The target was the VapC9 PIN-like domain-containing protein from Archaea.

Target sequence: METNWTWNNPVIVMQRVIVDACGWVAVIEAGINIDKALMETFGSKNLALVPKVLEELESLNDKKLMIPMLVSKSESFIPSNVDSKHTDDLLFALSIEKGWPVLTVDTQLKRRLSQANQPWIEVIGNSHLRFVD

Starting nanobody, numbered sequentially along the chain: QVQLVESGGGLVQAGGSLRLSCAASGFTLSNRTVGWYRQAPGKQRELVAAIMPYGFPVYADFVKGRFTISRGNAKNTVYLQMNSLSVEDTAVYYCATQSGLSLRESAFDYWGQGTQVTVSS

All structures and binding effects described here were predicted by a model, and none was measured in an experiment.

The first step paired two substitutions in the binder, M52F in CDR2 and L101R in CDR3. The model could not place the starting design reliably on the target, so neither old residue had defined contacts. The pair was predicted to be unfavorable for binding. The variant had no dependable placement either, leaving no contacts to explain the result, and the starting design remained the current lead.

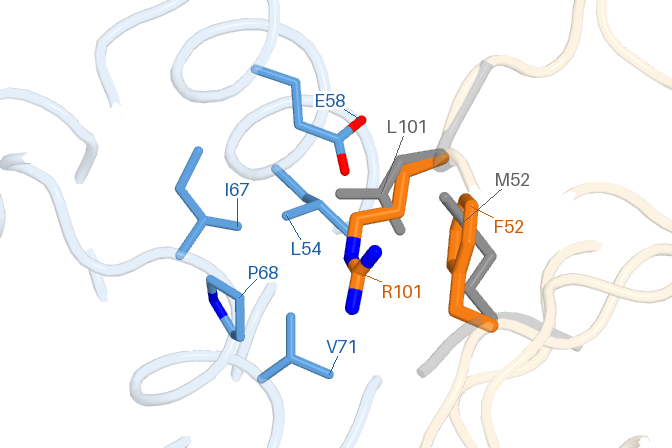
M52F and L101R near target L54, E58, I67, P68 and V71, with the old binder laid onto the new pose (old side chains gray, new ones orange, target residues blue). Dashes in these pictures mark polar contacts in a single prediction; a bond that most other predictions lack is treated as absent in the text.

Next came L101F alone, again replacing a leucine with no defined contacts. Given this substitution, the model expected greatly improved binding, and the variant became the current lead. The binder now settled into a clear position, with F101 against L54, E55 and E58 on a target helix. The ring may have helped seat CDR3 here, though the contacts did not show that a ring was required or why leucine fared so poorly.

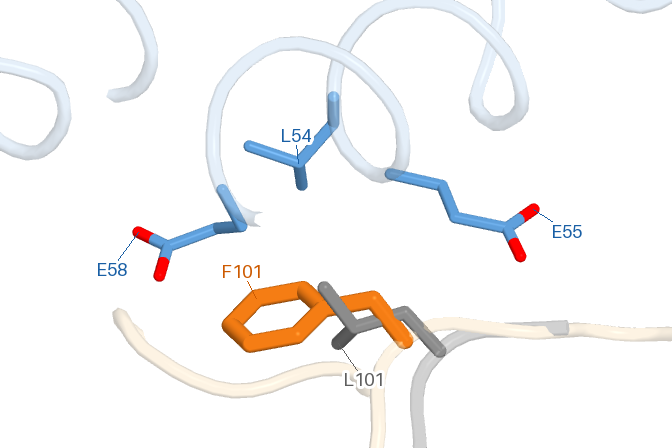
L101F beside target L54, E55 and E58.

R104D reversed the charge of a CDR3 arginine that formed a salt bridge with target E55 but also lay near the positive target K52. The variant was predicted to bind better and took over as the current lead. D104 formed a salt bridge with target K85. The swap probably helped by providing an ion pair without the repulsion from K52.

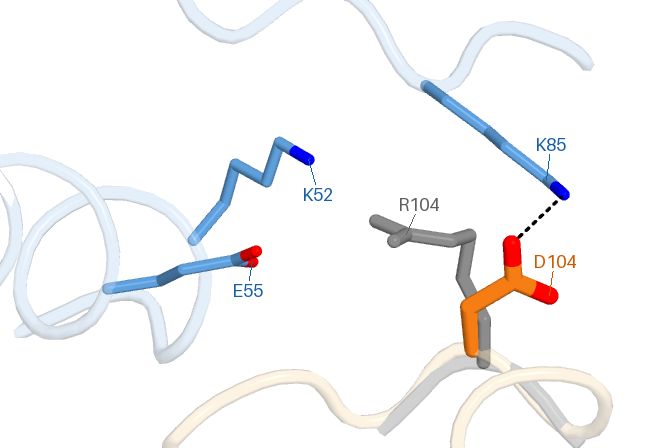
R104D with target K52, E55 and K85.

In CDR2, Y54N replaced a tyrosine that hydrogen-bonded to target E58 and lay against E58, I67, P68 and V71. Its predicted consequence for complex formation was a large loss, and the model could no longer settle on a placement. Asparagine is short and polar, so it probably could not cover the largely nonpolar patch under the ring.

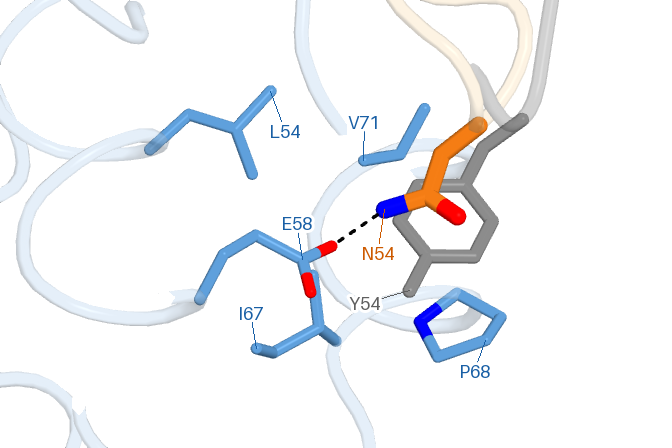
Binder Y54N with target L54, E58, I67, P68 and V71.

F56A changed another CDR2 ring, one in contact with target L49, L54, V71, E75 and S76. The substitution was computed to be strongly unfavorable for binding. No reliable complex emerged, plausibly because alanine's methyl group was too small to reach across the target's leucines and valine.

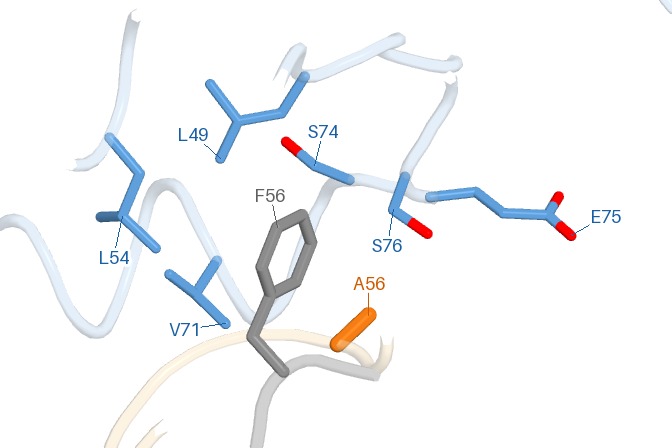
F56A laid onto the earlier design's pose, near target L49, L54, V71, S74, E75 and S76.

Y54F removed the hydroxyl from the binder tyrosine that hydrogen-bonded to target E58 and covered I67, P68 and V71. The model expected diminished binding. Phenylalanine touched the same residues but could not make the hydrogen bond, which suggested that the hydroxyl contributed something beyond the packing of the ring.

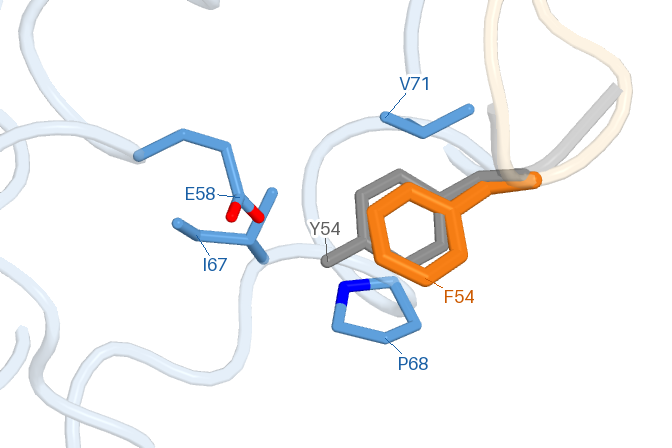
Y54F against target E58, I67, P68 and V71.

In CDR3, L103I altered a leucine that rested on target P51. The variant was predicted to bind about as well as the current lead and was not carried forward. Isoleucine still met P51, so either branched shape seemed to serve. The salt bridge between binder D104 and target K85 disappeared without an evident net cost.

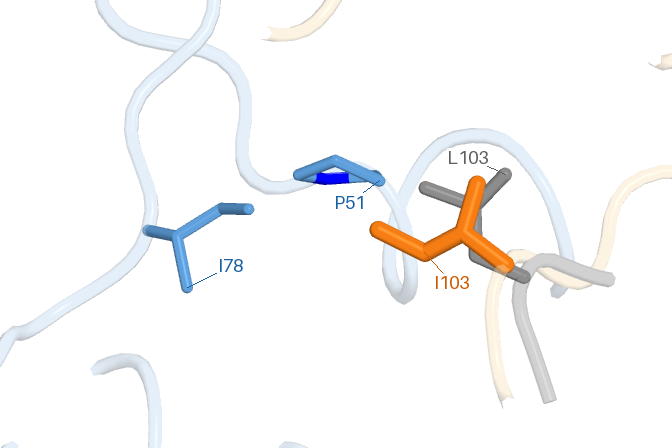
L103I near target P51 and I78.

D104E lengthened the binder's acidic side chain that paired with target K85. It made essentially no difference to predicted complex formation, and aspartate stayed. Glutamate kept the salt bridge and also leaned against K85, suggesting that the charge mattered more than the exact reach.

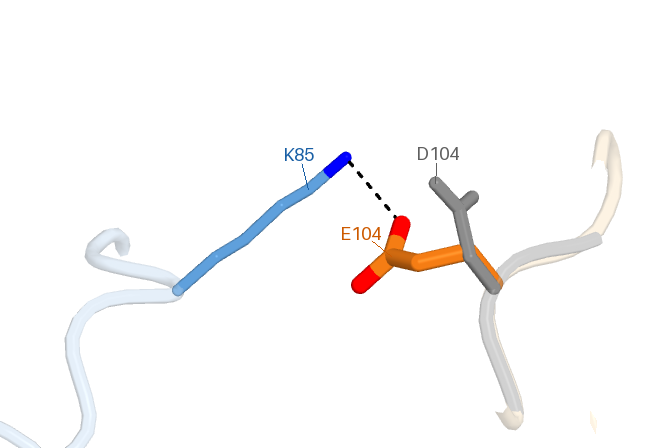
D104E beside target K85.

A107S added a hydroxyl to a CDR3 residue that had no lasting contact with the target. The substitution was modelled as roughly neutral for binding and was not kept. Serine did not engage the target consistently either, which was probably why so little changed.

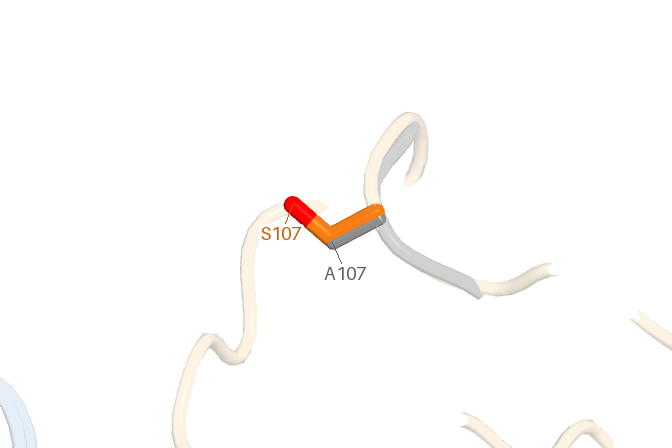
A107S, with no target residue close enough to be drawn.

The next step combined Y54M and F101K. The binder's tyrosine had hydrogen-bonded to target E58 and covered I67, P68 and V71, while its phenylalanine had touched target L54, E55 and E58. Given both substitutions, the model expected greatly diminished binding, and it found no trustworthy placement. Methionine lacks tyrosine's ring and hydroxyl, and lysine brought a charge next to a target leucine. Either could have contributed, but their effects could not be separated.

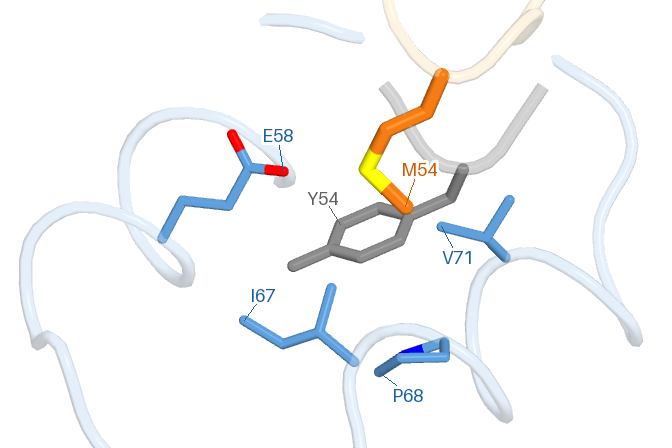
Y54M with target E58, I67, P68 and V71.

F56L and F101A were also made together. Binder F56 had contacted target L49, L54, V71, E75 and S76, and binder F101 had contacted target L54, E55 and E58. This variant was predicted to bind better and became the current lead.

L56 kept the old contacts except E75, while A101 held on to E55 and E58 but no longer reached L54. Elsewhere, binder M52 came to rest on target P51. Leucine apparently retained the nonpolar bulk that alanine had lacked at position 56, and the smaller pair may have let the loops settle more closely. Neither substitution could be credited on its own.

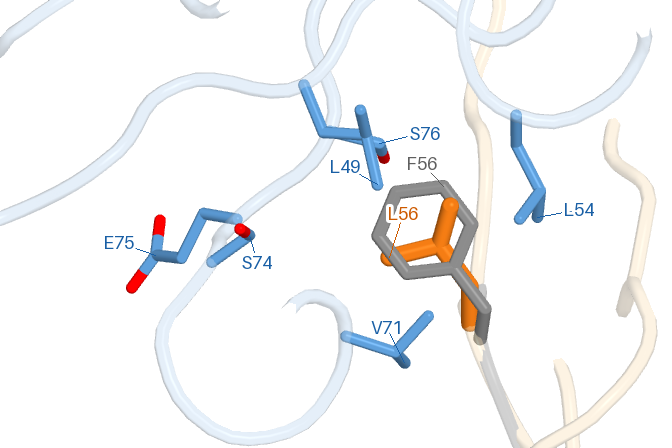
F56L among target L49, L54, V71, S74, E75 and S76.

S102F replaced a CDR3 serine that sat against target E55. The computed consequence for complex formation was a large loss. Phenylalanine still touched E55, so the contacts alone did not explain the drop, although a bulky nonpolar ring may have been a poor neighbor for that charged side chain.

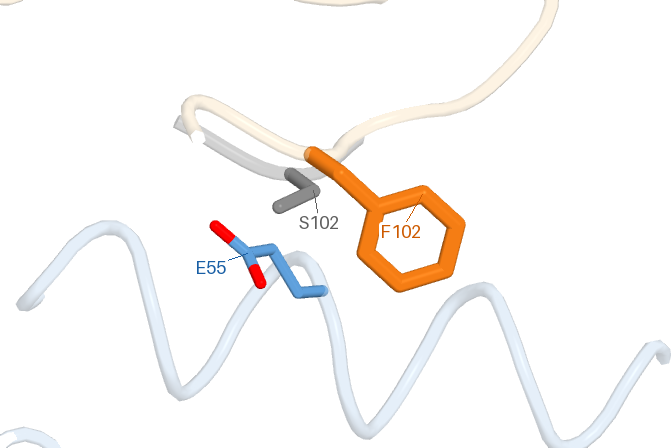
S102F beside target E55.

S102Y put tyrosine in place of the same serine next to target E55. It was predicted to be strongly unfavorable for binding. The contact with E55 persisted, and binder L103 even gained a backbone hydrogen bond to that residue. Since a hydroxyl on the ring was no remedy, size seemed a likelier problem than polarity alone.

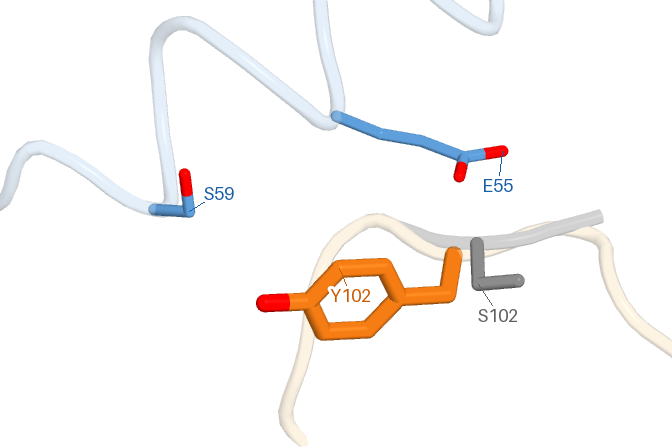
S102Y with target E55 and S59.

P53N and P57Q exchanged two prolines in CDR2. P53 had only grazed target L54 and E58, and the backbone of P57 had hydrogen-bonded to target S76. For this pair, the model expected much weaker binding, and the binder's position became uncertain. Proline restricts the backbone, so one or both may have held the loop in a shape that presented binder Y54 and L56 to the target.

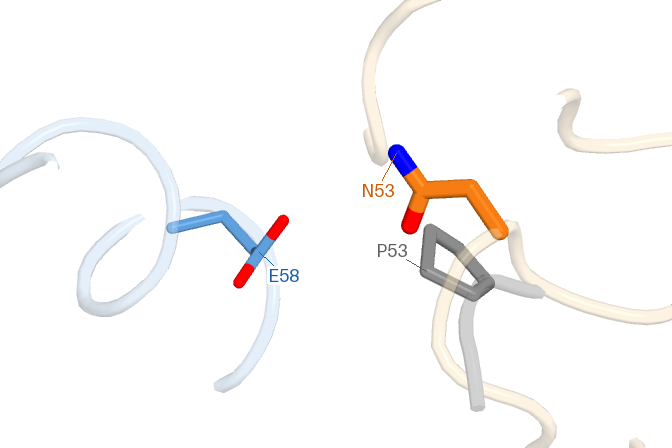
P53N laid onto the earlier design's pose, near target E58.

S102Q gave the binder a longer polar side chain where serine met target E55. The variant was predicted to bind far worse. Glutamine also touched E55, so again no lost contact accounted for the result. All three replacements were larger than serine, which pointed to limited room or to a loop shape that depended on a small residue.

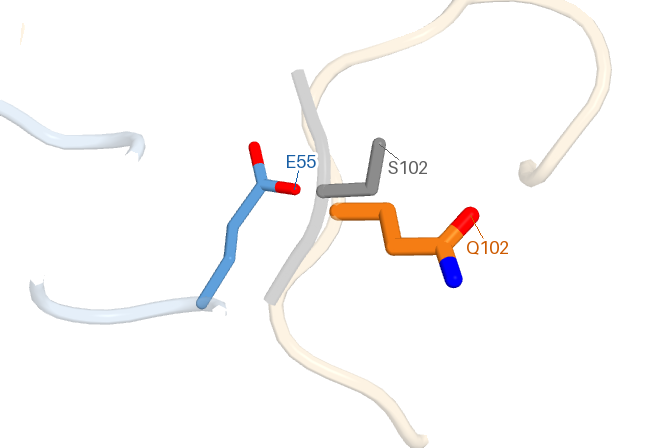
S102Q beside target E55.

Y54T and P57T placed two threonines in CDR2. The tyrosine had hydrogen-bonded to target E58 and lain over I67, P68 and V71, and the proline's backbone had bonded to target S76. The predicted effect on complex formation was a large loss, with no well-defined arrangement remaining. This fitted the other variants lacking a ring at binder position 54, but the missing proline could also have been responsible.

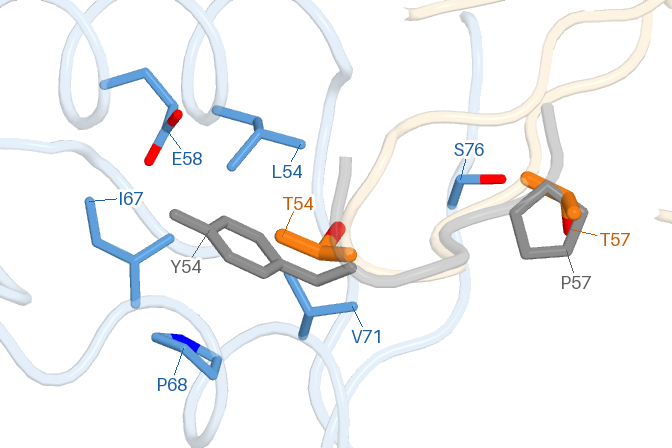
Y54T and P57T laid onto the earlier design's pose, with target L54, E58, I67, P68, V71 and S76.

D104G removed a binder side chain that, in the current lead, only brushed target K85. The substitution was computed to be strongly unfavorable for binding. Glycine made no sustained contact, but losing so faint a touch hardly explained the size of the drop. Aspartate may have attracted the target's nearby lysines from a distance, or glycine may have made CDR3 too flexible.

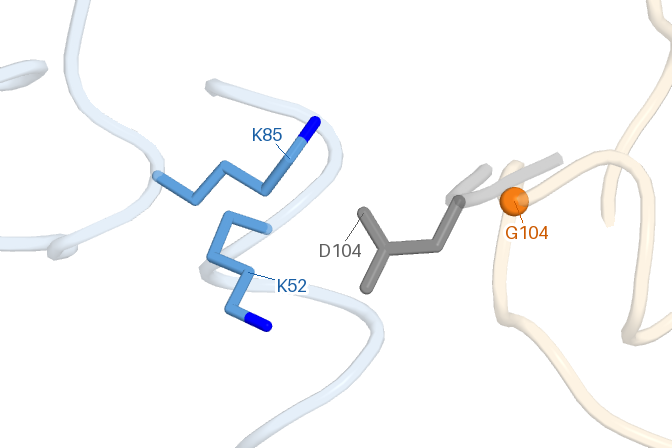
D104G near target K52 and K85.

A101Y replaced the CDR3 alanine that touched target E55 and E58. Given this substitution, the model expected diminished binding. Tyrosine kept those contacts, reached target L54 and hydrogen-bonded to E58, while binder D104 pressed against target K85. However, binder M52 lost target P51, and binder L56 lost target L54. The ring may have made its own contacts at the expense of more useful packing by CDR2.

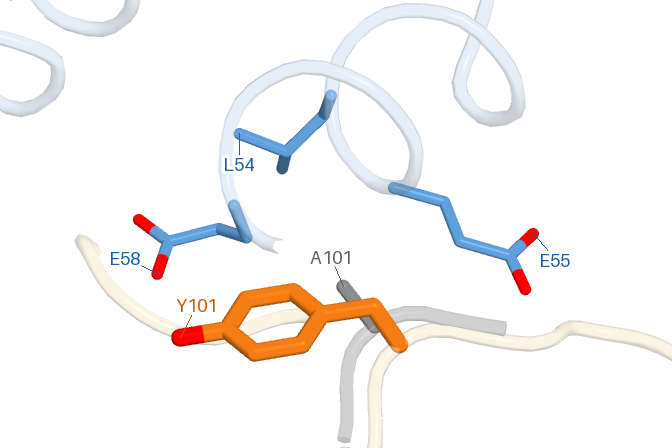
A101Y with target L54, E55 and E58.

The best design overall was therefore the one produced by the F56L and F101A step. It differed from the start by F56L, L101A and R104D, had a confidently modelled interface, and was predicted to bind far better.

Final sequence: QVQLVESGGGLVQAGGSLRLSCAASGFTLSNRTVGWYRQAPGKQRELVAAIMPYGLPVYADFVKGRFTISRGNAKNTVYLQMNSLSVEDTAVYYCATQSGASLDESAFDYWGQGTQVTVSS

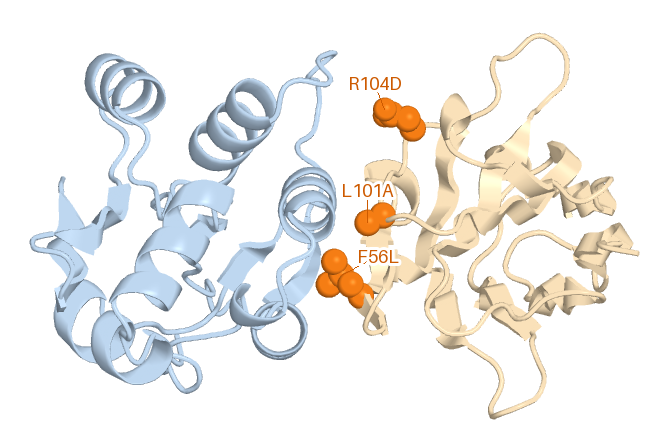
The whole final complex, with the target pale blue, the binder pale orange and the side chains that differ from the start as orange spheres.

Against this target, the predictions favored a binder anchored by CDR2. Binder position 54 did best with tyrosine, its ring over target I67, P68 and V71 and its hydroxyl bonded to E58. Position 56 called for a substantial nonpolar side chain against target L49, L54 and V71, with leucine serving in the best design. Binder M52 covered target P51 and L54, and binder V58 covered target P51 and I78, though neither was varied alone. The binder's prolines at 53 and 57, the latter bonded through its backbone to target S76, looked worth keeping on the evidence of paired substitutions.

In CDR3, the predictions favored alanine at 101 when leucine occupied 56, serine at 102 against target E55, leucine or isoleucine at 103 on target P51, and an acidic residue at 104 near target K85. They argued against losing the ring at binder position 54, shrinking 56 to alanine, enlarging 102, or placing arginine or glycine at 104. They also gave reason to check the whole interface after each substitution, since a side chain that gained contacts could still leave predicted binding weaker.